Interviewer: The target is a bacterial plasmid stabilization protein, with this sequence: MILARTERFKKEFTRLPLSLKGRAEKQLALLLQNPAHPSLHVEKMRGYPDIWEGRIAEGYRFTFQITGTAYLLRRIGTHDILKRP

The starting antibody Fv is: VH: DVQLQESGPSLVKPSQTLSLTCSVTGDSKNSNAWSWIRKFPGNRLEYMGYVLPLGFTDYNPSLKSRISITRDTSKNQYYLDLNSVTTEDTATYYCANADGRYWGQGTLVTVSA VL: DIVLTQSPATLSVTPGNSVSLSCRASQSVYFELHWYQQKSHESPRLLIKYAKDLESGIPSRFSGSGSGTDFTLSINSVETEDFGMYFCQQLFDEPFTFGGGTKLEIK

Backbone model:
Amino acid sequence: MILARTERFKKEFTRLPLSLKGRAEKQLALLLQNPAHPSLHVEKMRGYPDIWEGRIAEGYRFTFQITGTAYLLRRIGTHDILKRP
Amino acid sequence: DVQLQESGPSLVKPSQTLSLTCSVTGDSKNSNAWSWIRKFPGNRLEYMGYVLPLGFTDYNPSLKSRISITRDTSKNQYYLDLNSVTTEDTATYYCANADGRYWGQGTLVTVSA
Amino acid sequence: DIVLTQSPATLSVTPGNSVSLSCRASQSVYFELHWYQQKSHESPRLLIKYAKDLESGIPSRFSGSGSGTDFTLSINSVETEDFGMYFCQQLFDEPFTFGGGTKLEIK
Repeated sequence: MILARTERFKKEFTRLPLSLKGRAEKQLALLLQNPAHPSLHVEKMRGYPDIWEGRIAEGYRFTFQITGTAYLLRRIGTHDILKRP
Repeated sequence: DVQLQESGPSLVKPSQTLSLTCSVTGDSKNSNAWSWIRKFPGNRLEYMGYVLPLGFTDYNPSLKSRISITRDTSKNQYYLDLNSVTTEDTATYYCANADGRYWGQGTLVTVSA
Repeated sequence: DIVLTQSPATLSVTPGNSVSLSCRASQSVYFELHWYQQKSHESPRLLIKYAKDLESGIPSRFSGSGSGTDFTLSINSVETEDFGMYFCQQLFDEPFTFGGGTKLEIK
């Protein structure tokens, strides 16, 4: 599995608080190693077929699709990203 | 049982477009990401980019203005186009799945007048 | 771009002896490092995935260790078929760069 990143994800990652960038990278590495890890809280999103949600930290989430032996990372940021994942 | 085979010209003139095809067999689920990698004289490997099943691509920034990776799902074929080549693009070109488990045999492309 | 520095550039060894090859990343890639062998006139062959996991069909004399920025490929009791080039690749952040390689040759 690889991490593929949309341009939107790349921009949103850059805007994360500096204190959370290391945590976010750790969670993305964990997604590759063990997607079932409890700290990730991976769930399929209701109303959005093929989109999954994962947790970075309290109040911070990321969204992704699974395709082509890749996690296609779509959004990362506050919980508000879940309105348009 | 996944197998990859590169095909295309072995000689390309400077300023032309290098075009290669990767033919894939044994990937019945169409579930892989496919990448292009090249090996320069002197054994330096360069990652060029990849394509996902629905056409999402990412390219090495060093090549971004010159590279295109595309697919034809009906033929299980993946393509590399590299524009405006110079002698510095002389290399052995490989197609591979993006996590490196399956590789083609490689094809040497020489850029020369 | 994440730079991978492999050392030594060339390593001469007598068959039967053991060796270690180094790969160092310019920033953390966590466990997202693969090792490849490439013999003359062949394609790269995946040996180790995710820093430590031996690929199916690879002899157990190969092993990987490390995480973050420092990684090691170890070959116990080198055999004559092991001579060739060895590359590391990081798959954490795009572009998925390779190291410059280590040539393993007969002493």

Designer: All structures and outcomes here are model predictions, plausible but not verified by measurement.

Interviewer: With the antibody's heavy chain (HC) and light chain (LC) each numbered sequentially, what does HC p.Ser31Ile in CDR-H1 do?

Designer: The modelled interface deteriorates sharply. HC Ser31 makes a backbone-to-backbone hydrogen bond with Thr69 in a target loop, and with isoleucine the complex has no reliable placement. A bulky, branched side chain may not fit where two backbones come so close. The starting design remains the incumbent, the best so far.

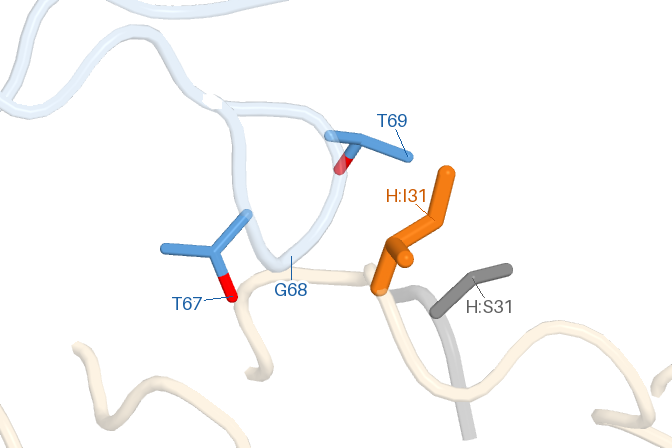
HC p.Ser31Ile, overlaid on the earlier pose, by target Thr67, Gly68 and Thr69, with the old side chain gray, the new one orange and target residues blue. Here and below, any dashes link polar atoms that lie close in one sampled model; the description keeps to bonds found in a majority of the models.

Interviewer: And HC p.Pro53Leu in CDR-H2?

Designer: There is a large deterioration in the modelled interface, so the mutation is dropped. HC Pro53 rests against target Gly68, whereas the leucine variant cannot be docked with confidence. Proline's compact ring probably suits this close approach and may also hold the antibody loop in shape.

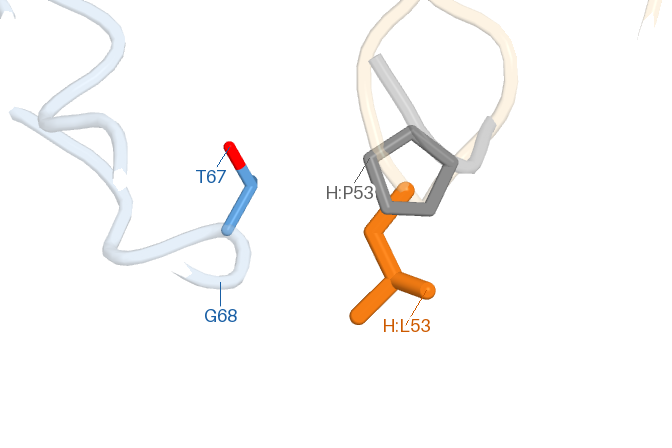
HC p.Pro53Leu near target Thr67 and Gly68.

Interviewer: What about LC p.Phe96Leu in CDR-L3?

Designer: The modelled interface deteriorates badly, and phenylalanine stays. Its ring lies against Ile2 on the target's first strand, while leucine yields no trustworthy arrangement. Both are hydrophobic, which suggests that the ring's reach or flat shape matters too.

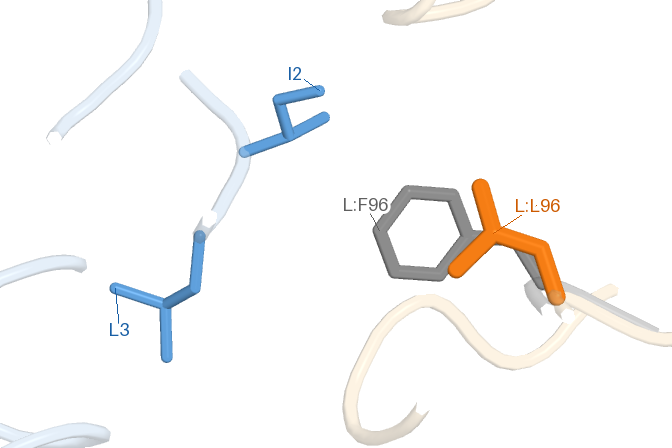
LC p.Phe96Leu, overlaid on the earlier pose, with target Ile2 and Leu3.

Interviewer: The next step is HC p.Asp99Leu in CDR-H3.

Designer: The modelled interface improves, making this the incumbent. Aspartate only grazes target Met1 and Ile2, but leucine settles against Ile2 and Thr69. A nonpolar side chain plausibly suits this greasy patch better than a charge.

Elsewhere, HC Ser31 gains contact with target Gly68 and a further hydrogen bond to Thr69, and HC Phe56 reaches target Ala4. HC Ala98 loses target Ile2, and LC Glu32 loses its hydrogen bond to target Gln33.

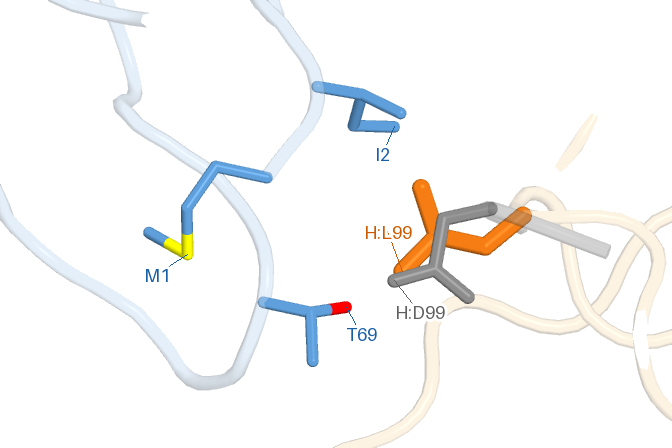
HC p.Asp99Leu among target Met1, Ile2 and Thr69.

Interviewer: How does LC p.Glu32Asp in CDR-L1 fare?

Designer: It makes the modelled interface deteriorate steeply and is discarded. Glutamate lies against Leu32 in a target helix; with aspartate, the model finds no dependable pose. Shortening the side chain may remove nonpolar contact while leaving a charge beside the leucine.

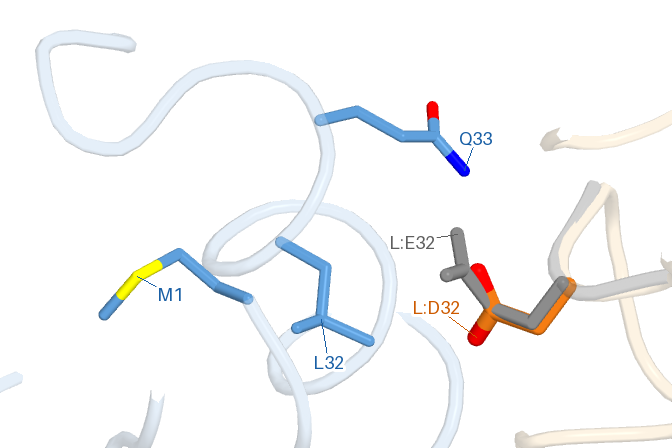
LC p.Glu32Asp, overlaid on the earlier pose, with target Met1, Leu32 and Gln33.

Interviewer: And LC p.Tyr30Asp, in the same loop?

Designer: The modelled interface deteriorates severely, so the incumbent stands. Tyrosine covers Glu25, Lys26 and Ala29 on that target helix and hydrogen-bonds to the Lys26 backbone. Aspartate leaves the docking uncertain. It likely offers too little surface, and its charge could repel Glu25.

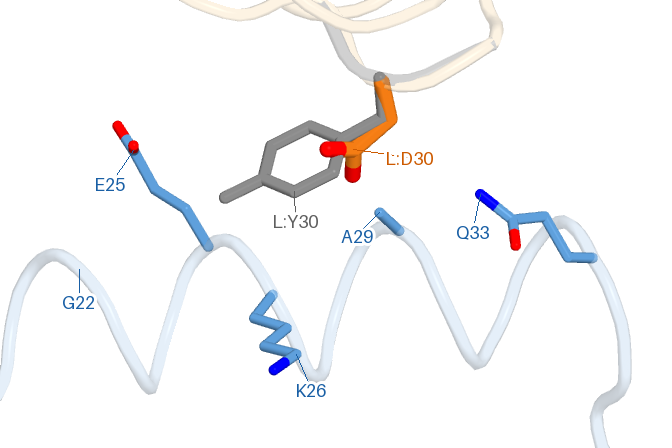
LC p.Tyr30Asp, overlaid on the earlier pose, with target Gly22, Glu25, Lys26, Ala29 and Gln33.

Interviewer: What happens with LC p.Phe92Tyr in CDR-L3?

Designer: A major deterioration of the modelled interface follows, and tyrosine is set aside. LC Phe92 touches target Leu3, Glu25 and Ala29, spanning strand and helix, and makes a backbone hydrogen bond to Arg5. The variant has no convincing pose, perhaps because a hydroxyl sits poorly in this largely nonpolar site.

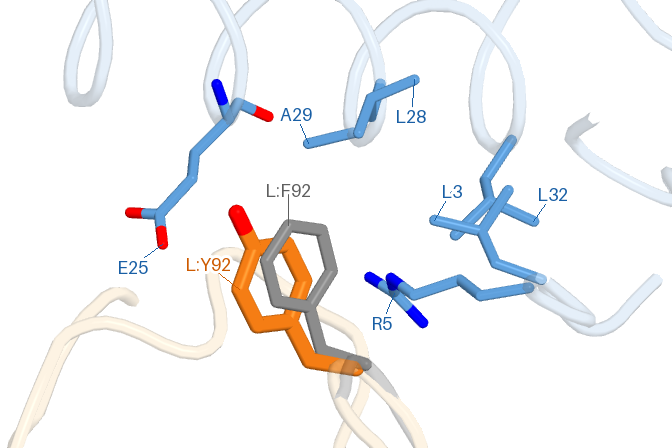
LC p.Phe92Tyr, overlaid on the earlier pose, with target Leu3, Arg5, Glu25, Leu28, Ala29 and Leu32.

Interviewer: What does LC p.Phe96Pro do?

Designer: The modelled interface deteriorates greatly, leaving the incumbent in place. The ring that meets target Ile2 is gone, and no reliable complex emerges. Proline probably cannot fill that space and may also distort CDR-L3.

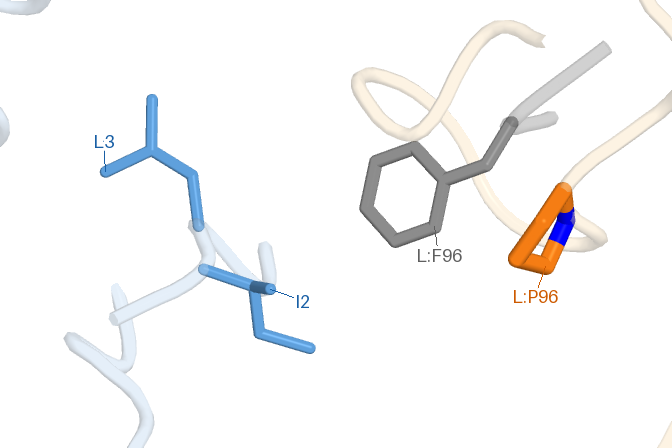
LC p.Phe96Pro beside target Ile2 and Leu3.

Interviewer: And LC p.Phe96Tyr?

Designer: Here the modelled interface deteriorates markedly, so phenylalanine is kept. Tyrosine preserves the contact with target Ile2 and adds a hydrogen bond to the Leu3 backbone. HC Leu99 gains target Met1, while HC Ser31 loses one hydrogen bond to target Thr69. These contacts do not explain so large a setback, but the three substitutions suggest a site closely fitted to phenylalanine.

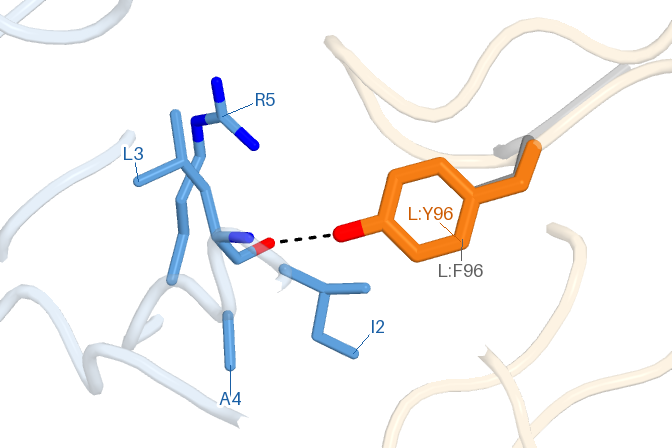
LC p.Phe96Tyr with target Ile2, Leu3, Ala4 and Arg5.

Interviewer: What comes of LC p.Tyr50Gly in CDR-L2?

Designer: The modelled interface is essentially unchanged, and the incumbent keeps tyrosine. Its hydrogen bond to the backbone of target Met1 disappears, and glycine makes no lasting contact, while HC Leu99 picks up Met1. That bond seems to be dispensable.

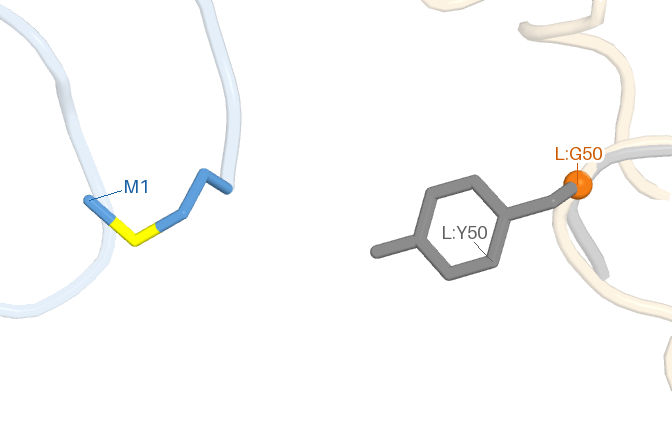
LC p.Tyr50Gly near target Met1.

Interviewer: What about LC p.Phe92Trp?

Designer: With this mutation the modelled interface improves, and it joins HC Leu99 in the incumbent. Tryptophan retains the contacts with target Leu3, Glu25 and Ala29 and the backbone bond to Arg5, and also reaches Leu28 and Leu32. Its larger ring system likely fills the hydrophobic space between strand and helix more fully.

That apparently outweighs the losses: HC Leu99's contact with target Ile2, LC Tyr30's bond to the target Lys26 backbone, and LC Glu94's salt bridge with target Lys10.

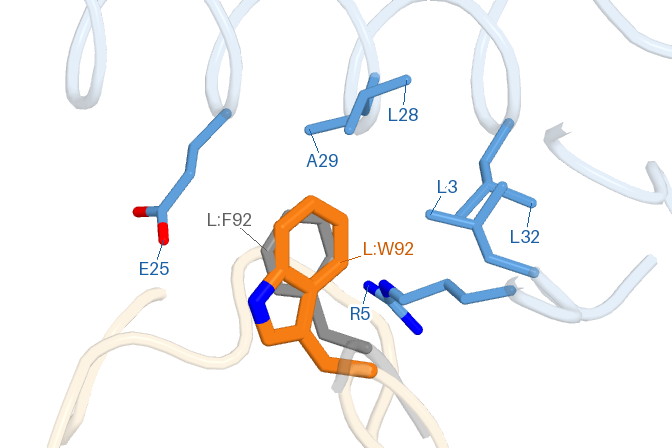
LC p.Phe92Trp among target Leu3, Arg5, Glu25, Leu28, Ala29 and Leu32.

Interviewer: And HC p.Leu99Asp, which restores the starting residue?

Designer: The modelled interface deteriorates sharply, so leucine stays. In this incumbent it lies against target Met1 and Thr69, whereas aspartate holds no stable contact. The reversal supports the idea that this position needs nonpolar bulk.

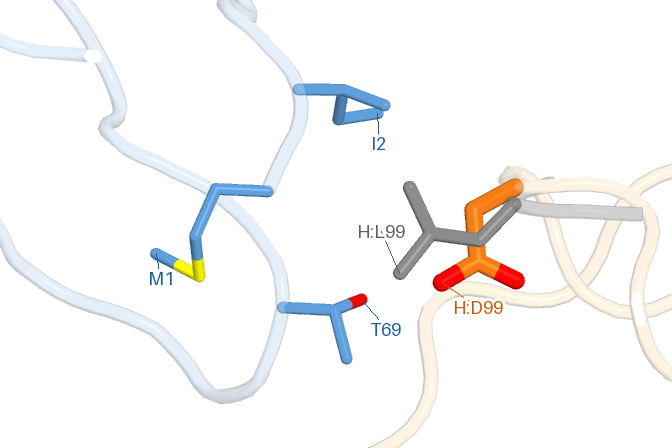
HC p.Leu99Asp with target Met1, Ile2 and Thr69.

Interviewer: How does LC p.Glu32Val turn out?

Designer: It improves the modelled interface and is carried forward. Like glutamate, valine touches target Leu32, but it brings no charge, which probably suits that hydrophobic neighbor. Next door, LC Phe31 now meets target Ala29 and Leu32, and HC Leu99 regains target Ile2, so part of the benefit may be indirect.

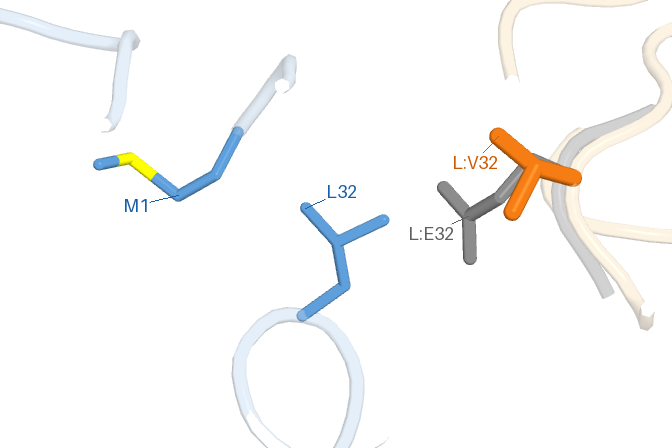
LC p.Glu32Val beside target Met1 and Leu32.

Interviewer: What does LC p.Tyr50Trp bring?

Designer: The modelled interface holds about level, and the mutation is not adopted. Tryptophan merely brushes target Met1, without tyrosine's hydrogen bond. LC Asp93 gains packing against target Arg5, and LC Glu94 bonds to that residue's backbone. Meanwhile HC Phe56 loses target Ala4, and HC Leu99 loses target Met1 and Thr69. With glycine also tolerated, side-chain size seems to matter little at LC position 50.

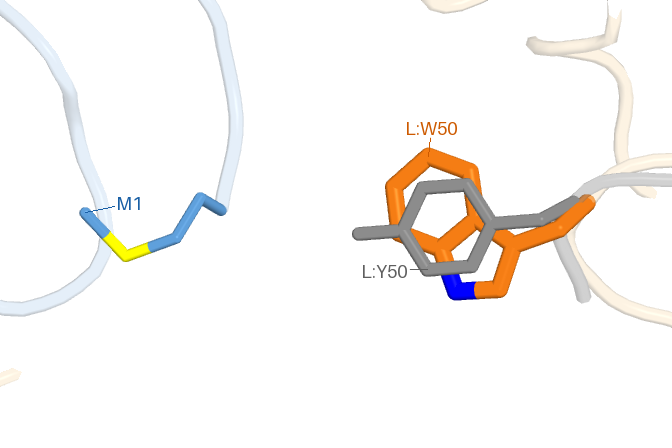
LC p.Tyr50Trp near target Met1.

Interviewer: And LC p.Val32Ser?

Designer: The modelled interface deteriorates, so valine remains. Serine scarcely reaches target Leu32, and the contacts that arrived with valine vanish: LC Phe31 with target Ala29 and Leu32, and HC Leu99 with target Ile2. A new salt bridge from HC Lys64 to target Glu7 does not make up for it. Removing the charge appears insufficient without some hydrophobic bulk.

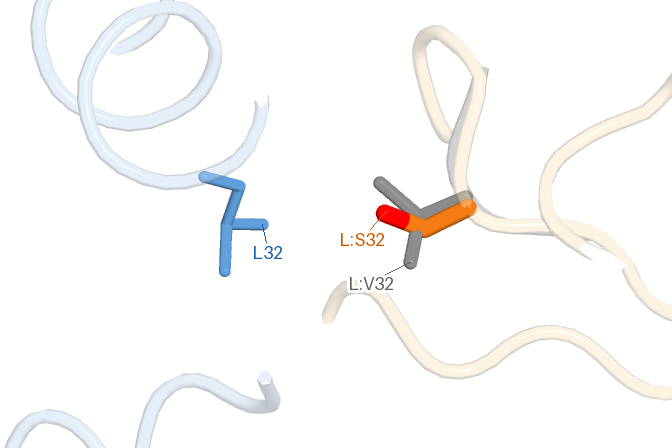
LC p.Val32Ser beside target Leu32.

Interviewer: What about LC p.Tyr30Phe?

Designer: No real change shows in the modelled interface, and the incumbent stands. Phenylalanine still covers target Glu25, Lys26 and Ala29 but lacks the hydrogen bond that tyrosine now makes to Glu25. HC Lys64 gains a salt bridge with target Glu7. Set beside the aspartate result, this suggests that the ring matters more than the hydroxyl.

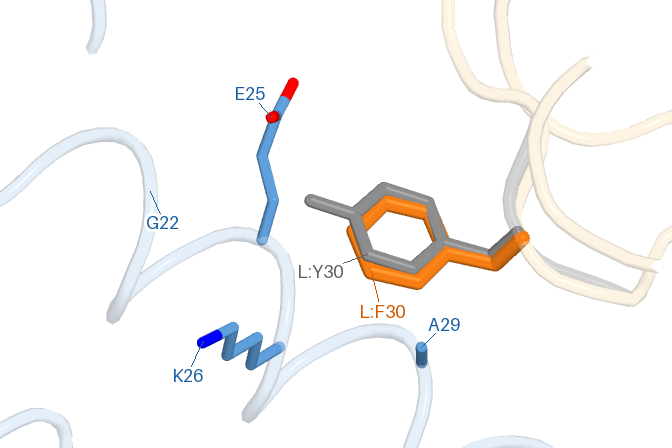
LC p.Tyr30Phe with target Gly22, Glu25, Lys26 and Ala29.

Interviewer: And LC p.Trp92Tyr?

Designer: This step makes the modelled interface deteriorate, so tryptophan is retained. Tyrosine keeps target Leu3, Glu25, Ala29 and the backbone bond to Arg5, and adds hydrogen bonds to the side chain and backbone of Glu25. However, it no longer reaches Leu28 or Leu32. LC Tyr30 loses its own bond to target Glu25, while LC Asp93 gains packing on target Arg5. The new polar contacts seem a poor exchange for covering the leucines.

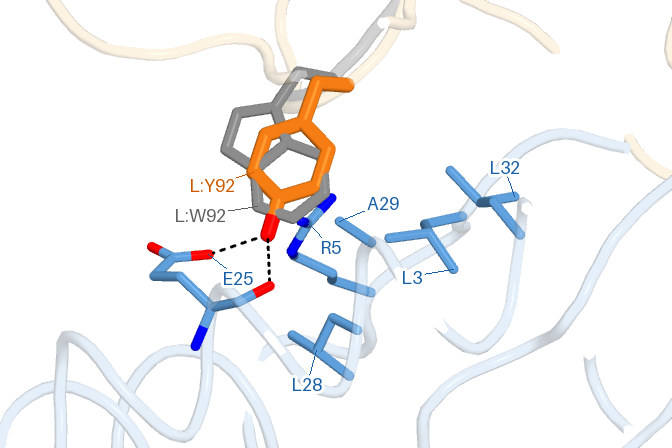
LC p.Trp92Tyr among target Leu3, Arg5, Glu25, Leu28, Ala29 and Leu32.

Interviewer: Which design is best overall?

Designer: The one carrying HC p.Asp99Leu, LC p.Phe92Trp and LC p.Glu32Val. Its modelled interface improves greatly on the start and is predicted with confidence. Its sequence is: VH: DVQLQESGPSLVKPSQTLSLTCSVTGDSKNSNAWSWIRKFPGNRLEYMGYVLPLGFTDYNPSLKSRISITRDTSKNQYYLDLNSVTTEDTATYYCANALGRYWGQGTLVTVSA VL: DIVLTQSPATLSVTPGNSVSLSCRASQSVYFVLHWYQQKSHESPRLLIKYAKDLESGIPSRFSGSGSGTDFTLSINSVETEDFGMYFCQQLWDEPFTFGGGTKLEIK

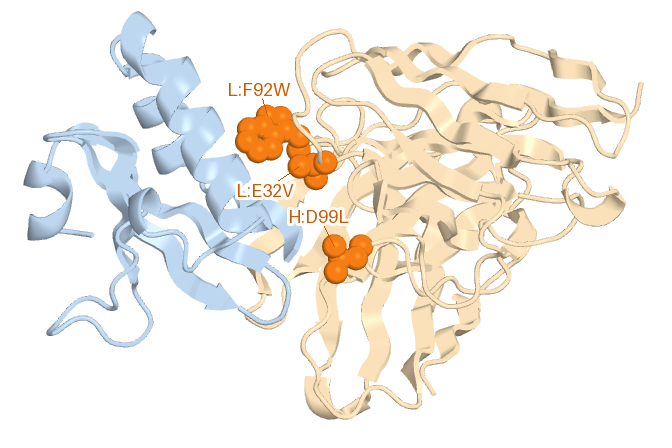
The whole final complex, with the target pale blue, the binder pale orange and side chains that differ from the start as orange spheres.

Interviewer: What does this target want from a binder?

Designer: The predictions favor close-fitting hydrophobic side chains over its first strand and the neighboring helix. That means tryptophan at LC 92 to span target Leu3, Leu28 and Leu32, valine at LC 32 against target Leu32, and leucine at HC 99 against target Met1, Ile2 and Thr69. They also favor phenylalanine at LC 96 on target Ile2, an aromatic ring at LC 30 along the helix, and compact HC Ser31 and Pro53 by the target's Gly68–Thr69 loop.

LC 50 looks permissive. Salt bridges join HC Asp58 and LC Glu94 to target Lys10, and LC Asp93 to target Arg5, though no mutation tests them directly.

The predictions argue against acidic residues at HC 99, LC 30 and LC 32, extra bulk beside the target loop, and tyrosine at LC 92 or 96, even when it adds hydrogen bonds.